# A nanobody against the helices and loop of a DUF7344 protein

The starting design was a nanobody (VHH) modelled against a DUF7344 domain-containing protein from Haladaptatus, possibly a single domain of that protein. It sat across a helical surface and a nearby loop. All structures here were computed, so every effect on binding is a prediction and not a measurement.

Target sequence: MELLEFLDTVGPDVLLSTPDAVYELLKNEQRRHLVLFLSEQETATPISLLATNVASRSQGIPVTDVTQSEQEWVRIRLEQEHLPRLADYGILSWTYGEDMVDPIPSVLPLDEE

Starting nanobody: EVQLVESGGGVVQPGGSLRLSCAASGFLLSTASFYWYRQAAGIERELIASINTDDVTHYVDSVKGRFTISRDNSENTMYLQMNSLRAEDTGLYYCASVKRVSPSSKEKVTYWGQGTLVTVSS

Modelled complex:
């Protein structure tokens, strides 16, 4: 998934007044997987399930192959790095400590090949 | 009052080592998970290492094998041992911890240190 195709899919309402800052935010591959996953959901996702799915996509492995240690590390990165940053830019609404993450309904799939 | 104070930053040559310290006050280190972040100029602050209350550690790939997070509960202090330093390790290093807003609340707040500067220069 190319970054430019991702940006075209998310739409201008998600891309804020600071294009360079948003571009830097989306350089992180794991964060791109997170945003895409949340755009595919219709209801709030538990952080533990979100961590498993992001780990699966980032490594290209089935969700059943994600170890507890891998899920824990991704969950830590979600809570301590990714979700606060996305909330700061208004891409999603999340308060630290919440166990559920709301979907991003304005985001479309990046690409149909 | 919860407070985190980093120290141990400085200037070091490539291949050198530094040990950063993060002294905690206002809570017991043994009751919380702790984190090290770094921020290079013009780049977002990045999580690089974590340690939980059972001493389970995690690292980003770029520092794995070179950096070691640890803690000394008797000194209420966390450490980051940094070996084999490279120019790309230059940045401001922060420690952080998380605490519930209250015992009955699910809401949490992150406490940050003020940062300690590490410069790796030839």
């Amino acid at each position: 998934m190319e970054l430019l195709e991702f940006l075209d899919t998310v739409g201008p309402d998600v891309l804020l007044s600071t294009p360079d800052a948003v571009y830097e935010l989306l350089k992180n591959e794991q964060r791109r997987h997170l945003v895409l996953f949340l755009s595919e959901q219709e209801t709030a996702t538990p952080i533990s399930l979100l961590a498993t799915n992001v780990a699966s996509r980032s490594q290209g492995i089935p969700v059943t192959d994600v170890t507890q240690s891998e899920q824990e590390w991704v969950r830590i990165r979600l809570e301590q790095e990714h979700l606060p940053r996305l909330a700061d830019y208004g891409i999603l609404s999340w308060t630290y400590g919440e166990d559920m993450v709301d979907p991003i309904p304005s985001v479309l799939p990046l690409d149909e090949e | 009052e919860v407070q985190l104070v980093e120290s141990g930053g400085g200037v070091v040559q490539p291949g050198g080592s530094l040990r950063l310290s993060c002294a905690a006050s206002g809570f017991l280190l043994s009751t919380a998970s702790f984190y090290w972040y770094r921020q290079a100029a013009g780049i977002e602050r990045e999580l690089i290492a974590s340690i939980n209350t059972d001493d389970v550690t995690h690292y980003v790939d770029s520092v794995k094998g070179r950096f070691t997070i640890s803690r000394d509960n008797s000194e209420n202090t966390m450490y980051l041992q940094m070996n084999s330093l490279r120019a790309e390790d230059t940045g401001l290093y922060y420690c952080a911890s998380v605490k519930r807003v209250s015992p009955s609340s699910k809401e949490k707040v992150t406490y940050w240190g003020q940062g300690t500067l590490v410069t790796v220069s030839s």

Numbering is sequential along each chain and follows no antibody scheme. On the helical surface, binder Y35 in CDR1 rested against target I76 and Q80. In CDR2, S50 met target I76, N52 hydrogen-bonded to target E72, and H58 lay against target S69 and W73.

The framework also took part. Its L47 covered target W73, I76, R77 and E81, and its Y37 hydrogen-bonded to the backbone of target Q80. Binder E44 formed salt bridges with target R31 and R85, close to the like charge of target E81. From CDR3, V98, E107 and K108 met the target loop at T95, Y96 and G97.

## CDR2 and CDR1 on the helical surface

The first mutant carried H58F, replacing the CDR2 histidine that lay against target S69 and W73. Following this edit, predicted binding was greatly reduced, and the nanobody could not be placed with confidence. Phenylalanine keeps a flat ring but is larger and has no ring nitrogens, so size or polarity may have mattered.

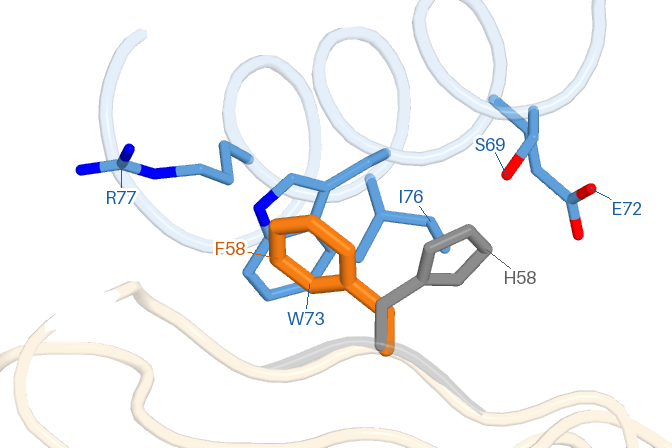
H58F overlaid on the earlier pose near target S69, W73 and I76, with the old side chain gray, the new one orange and target residues blue. Each close-up shows one of several predicted models, with close polar atoms joined by dashes; the text goes by what most predictions agree on, which may be fewer bonds.

S50D put an acid in place of the small CDR2 serine touching target I76. With it, the modelled association seemed to deteriorate sharply. No reliable pose emerged. A charge beside isoleucine would probably have to shed water without gaining a partner.

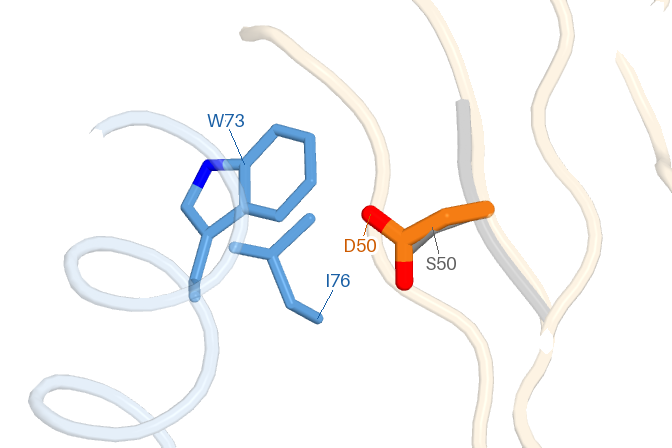
S50D overlaid on the earlier pose, beside target W73 and I76.

Y59L changed a CDR2 tyrosine that only grazed target W73. Set against the best design so far, this mutant roughly matched it in predicted binding and was not kept. Leucine grazed W73 too, while binder K108 lost its backbone hydrogen bond to target Y96. The tyrosine ring apparently contributed little.

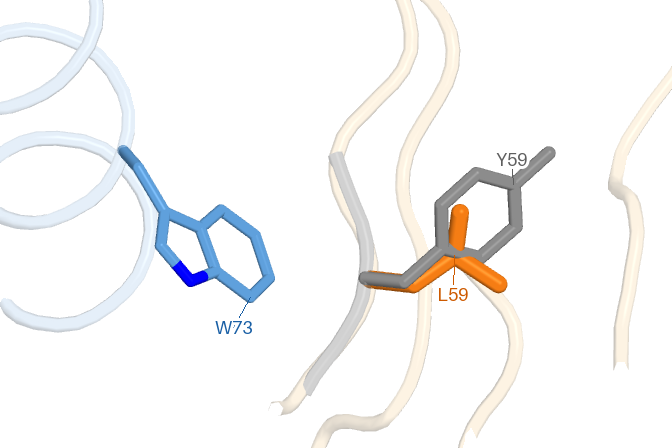
Y59L beside target W73.

Y35A cut the CDR1 tyrosine resting on target I76 and Q80 down to a methyl group. Built from the best design so far, the mutant was predicted to be much the weaker binder. Its placement was uncertain, plausibly because alanine was too short to engage either target residue.

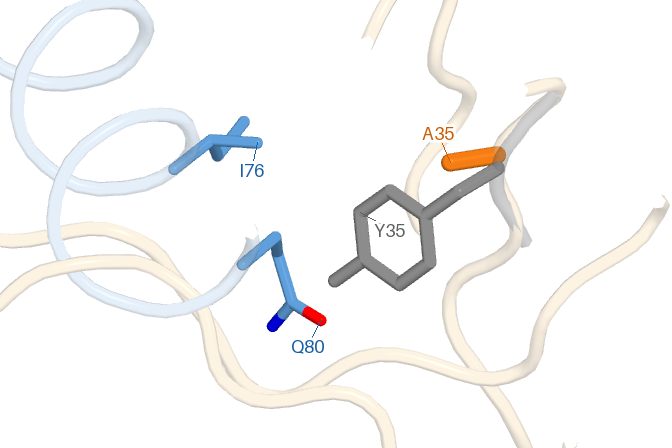
Y35A overlaid on the earlier pose, with target I76 and Q80.

## Across the loop and the helical surface

In CDR3, V98K replaced the valine that sat against target Y96. Following this edit, predicted binding was reduced. There was no trustworthy pose to inspect, but a long, charged lysine may have fitted poorly where a compact, branched residue had been.

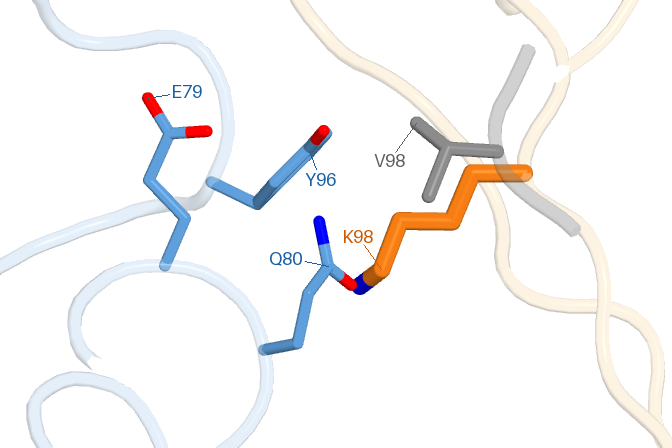
V98K with target E79, Q80 and Y96.

Y59R placed a positive charge at the CDR2 position where tyrosine brushed target W73. With this edit, the modelled association seemed to hold, and the starting design remained the best so far. Arginine made the same marginal contact, suggesting that this position lay at the rim of the interface.

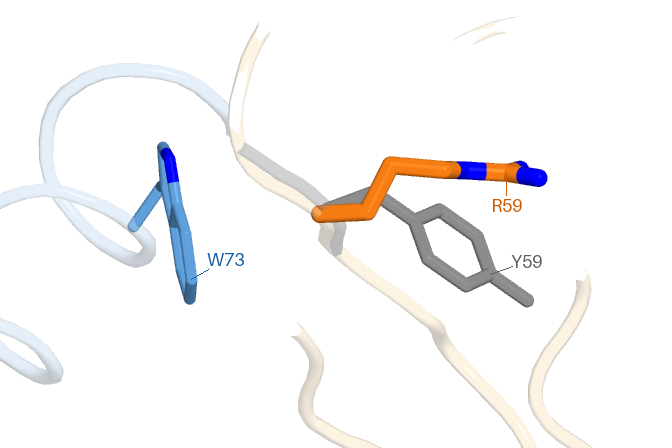
Y59R next to target W73.

Y35N exchanged the CDR1 ring on target I76 and Q80 for a small amide. In predicted binding, the mutant stood about level with the best design so far, and it was not carried forward. Asparagine hydrogen-bonded to target Q80, while binder E107 lost contact with target T95 and binder K108 with target G97. The new bond, which an alanine side chain cannot make, may have compensated for the missing ring.

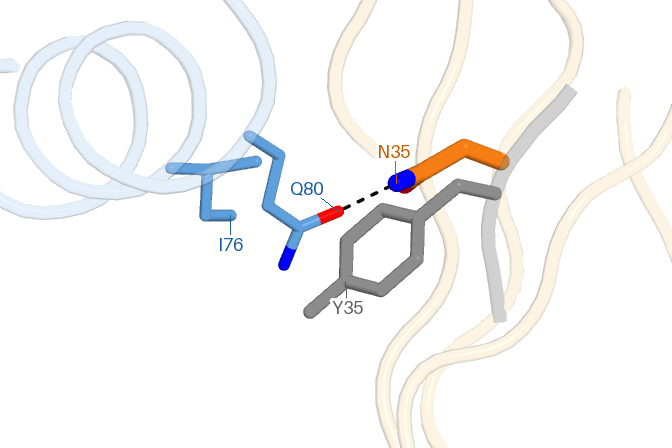
Y35N with target I76 and Q80.

K108L changed the CDR3 lysine that lay along target Y96 and G97 and shared a backbone hydrogen bond with Y96. The resulting mutant was predicted to be neither stronger nor weaker than the best design so far, so lysine stayed. Leucine preserved all of these contacts. A bond between backbones needs no particular side chain, which probably explains why the charge was dispensable.

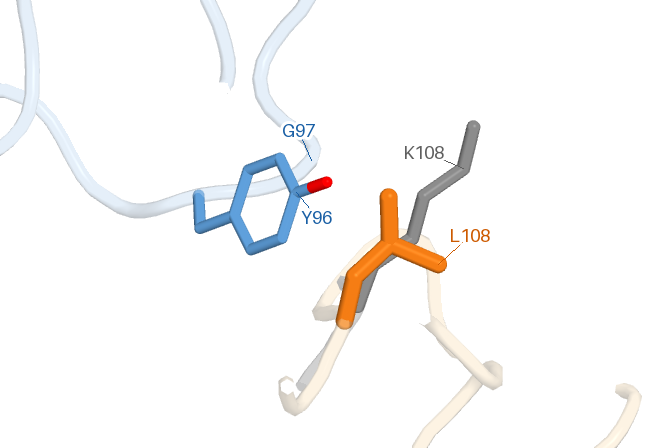
K108L alongside target Y96 and G97.

## Side chains facing target W73, I76 and Y96

H58L put a branched hydrocarbon in place of the CDR2 histidine on target S69 and W73. Following the edit, computed binding fell steeply, and no dependable pose was found. Hydrophobic bulk alone did not seem to replace histidine, even next to a tryptophan.

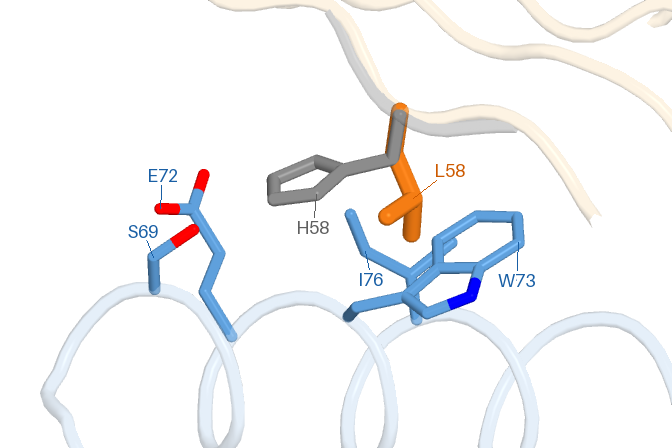
H58L overlaid on the earlier pose, with target S69, E72, W73 and I76.

V98Y introduced an aromatic ring where the CDR3 valine met target Y96. With it, the predicted association seemed to deteriorate. The binding arrangement was unresolved. Two tyrosines can stack if they have room, but this result and the lysine result together suggested limited space.

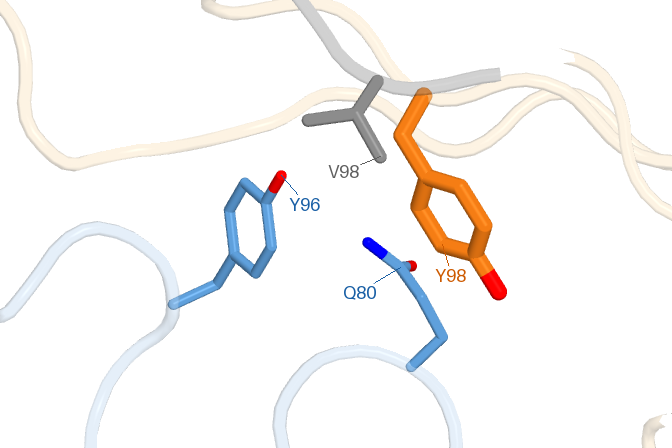
V98Y near target Q80 and Y96.

S50R replaced the CDR2 serine against target I76 with a long, positive side chain. In the predictions, this mutant fell far short of the best design so far. It had no convincing pose. Since both charge signs had now fared badly, crowding or the cost of burying any charge seemed the likely cause.

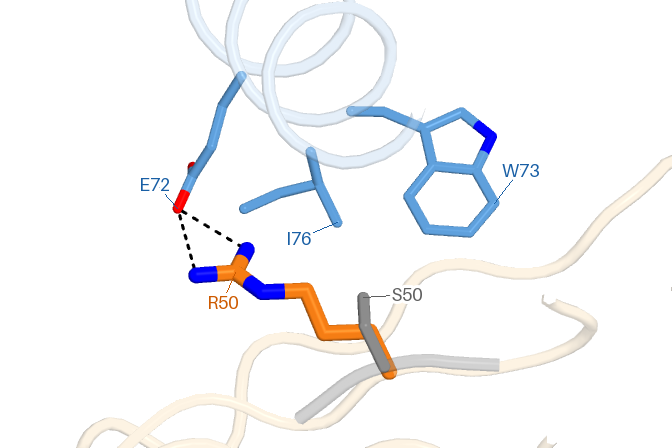
S50R with target E72, W73 and I76.

H58Y swapped the CDR2 histidine touching target S69 and W73 for a ring bearing a hydroxyl. Made from the best design so far, the mutant was predicted to bind far more weakly. It could not be positioned reliably. Tyrosine can hydrogen-bond, but its polar group lies farther out than histidine's nitrogens, so the geometry may not have suited the site.

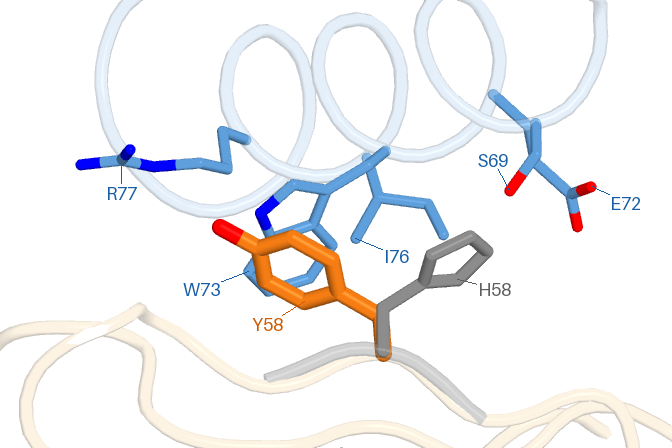
H58Y overlaid on the earlier pose, among target S69, E72, W73, I76 and R77.

H58K gave the same binder position, against target S69 and W73, a flexible, positive side chain. Following this edit, predicted binding was greatly reduced, and the pose was again uncertain. Any attraction to nearby target E72 was apparently not enough. Together, the replacements pointed to a need for histidine's compact, polar ring.

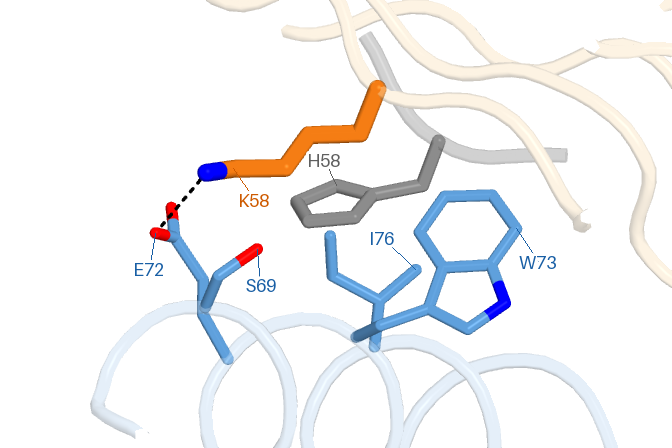
H58K with target S69, E72, W73 and I76.

S50K put lysine where the CDR2 serine contacted target I76. With this edit, the modelled association seemed to weaken severely. No credible pose was obtained. Aspartate, arginine and lysine are all both larger than serine and charged, so the effects of size and charge could not be separated.

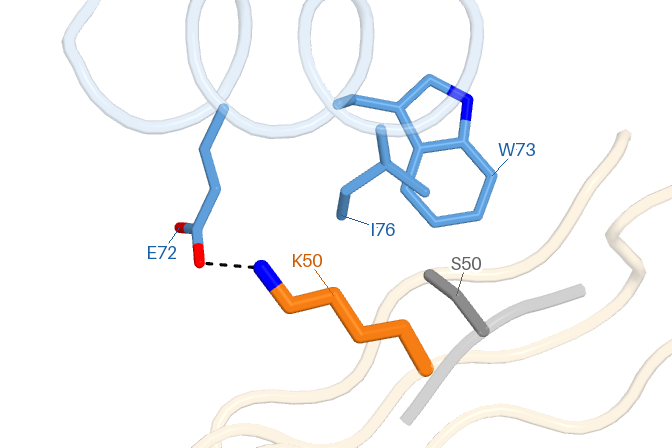
S50K near target E72, W73 and I76.

## CDR3 along the target loop

V98T replaced one methyl of the binder valine on target Y96 with a hydroxyl. The mutant outperformed the best design so far in predicted binding, and the edit was carried forward. Threonine still rested on Y96, while binder S50 lost its contact with target I76. Keeping valine's size and branching probably preserved the fit, although the contacts did not explain the gain.

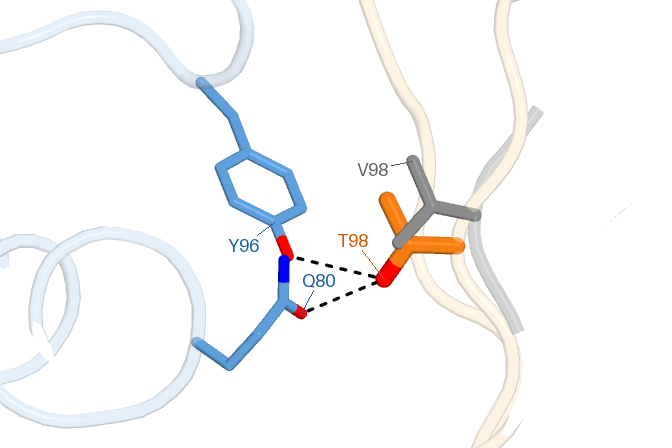
V98T with target Q80 and Y96.

K106S shortened a CDR3 lysine that only skimmed target Y96, G97 and D99. Built on the V98T design, the mutant was predicted to be neither stronger nor weaker, and the edit was dropped. Serine lightly touched target Y96, G97 and E98. The lysine seemed to have gained little from the acids nearby.

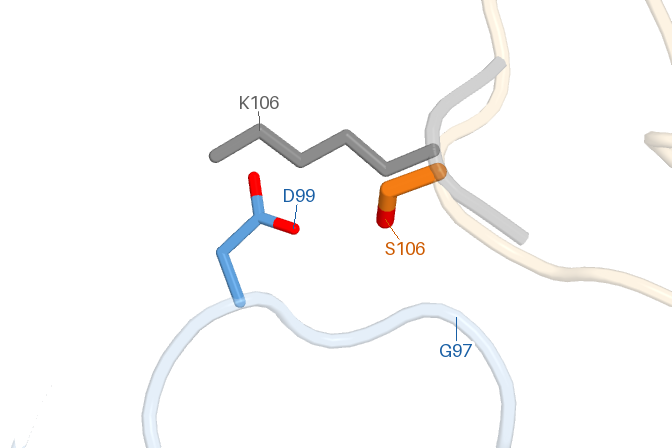
K106S near target G97 and D99.

E107Y changed a CDR3 glutamate that, in the V98T design, made only glancing contact with target Y96. Following this edit, predicted binding was enhanced, making V98T/E107Y the best design so far. Tyrosine lay against target T95 and E98, and binder Y37 gained a hydrogen bond to target Q80. The broad ring probably covered the loop better, and removing a negative charge near target E98 and D99 may also have helped.

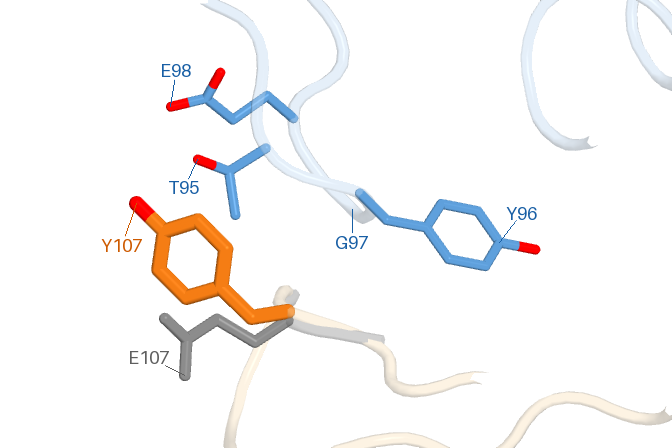
E107Y beside target T95, Y96, G97 and E98.

## CDR1 and its surroundings

S33D added an acid at a CDR1 serine with no consistent contact with the target. With this edit, the predicted association seemed to improve, and S33D/V98T/E107Y became the best design so far. Aspartate made no lasting contact either, so the gain had no direct explanation. An effect on the shape of CDR1 or on longer-range electrostatics was possible.

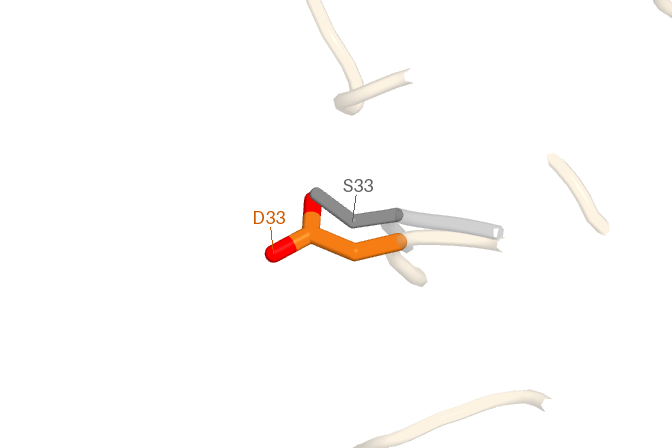
S33D on the binder, with no target residue close enough to be drawn.

Y35F removed only the hydroxyl from the CDR1 tyrosine on target I76 and Q80. This mutant about matched the best design so far in computed binding, and tyrosine was retained. Phenylalanine kept both contacts, and binder L47 gained one with target Q80. The ring therefore seemed to matter more than its hydroxyl.

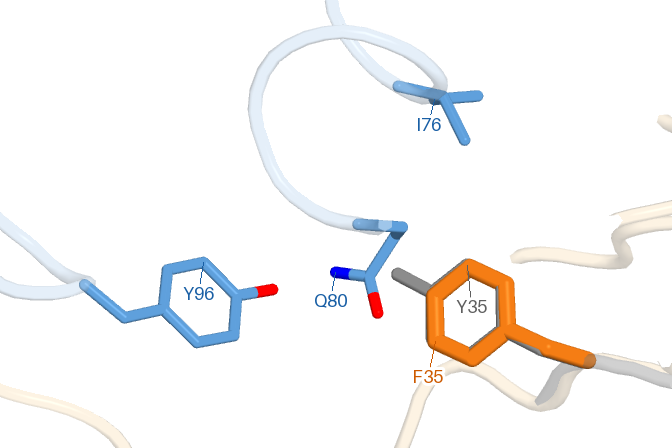
Y35F with target I76, Q80 and Y96.

## The whole interface

The best design overall was S33D/V98T/E107Y. It was predicted to bind far better than the starting design, although its modelled interface was only moderately confident.

Final nanobody: EVQLVESGGGVVQPGGSLRLSCAASGFLLSTADFYWYRQAAGIERELIASINTDDVTHYVDSVKGRFTISRDNSENTMYLQMNSLRAEDTGLYYCASTKRVSPSSKYKVTYWGQGTLVTVSS

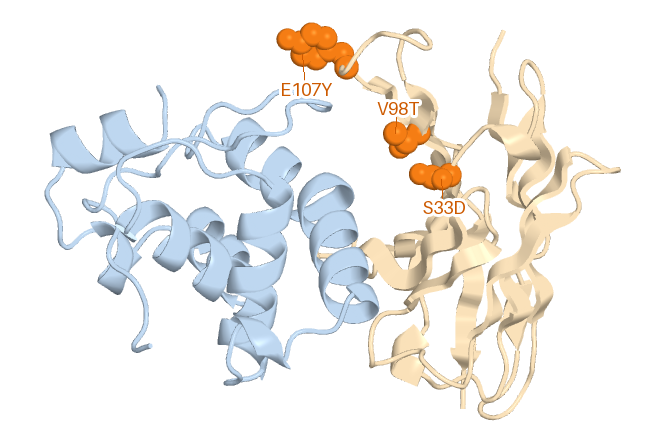
The final complex, with the target pale blue, the binder pale orange and the side chains that differ from the start as orange spheres.

On the helical surface, the predictions favored histidine at binder position 58, which ended up against target S69, E72, W73 and I76. They also favored keeping the small, neutral serine at binder position 50, even though its direct contact was lost along the way. Binder position 35 appeared to need a side chain that could engage target Q80, either an aromatic ring or a hydrogen-bonding amide. Framework Y37, E44 and L47 supplied a hydrogen bond, salt bridges and hydrophobic contact in the final model, but no edit tested them.

Along the target loop, the predictions favored a compact, branched residue at binder position 98, with threonine ahead of valine, and tyrosine over glutamate at binder position 107. Binder position 108 made its backbone bond with either lysine or leucine, and the peripheral positions 59 and 106 tolerated the edits tried. Away from direct contact, aspartate was preferred to serine at binder position 33.

The predictions argued against replacing binder H58 with a larger ring, leucine or lysine, putting a larger, charged residue at position 50, trimming position 35 to alanine, or placing a long or bulky side chain at position 98.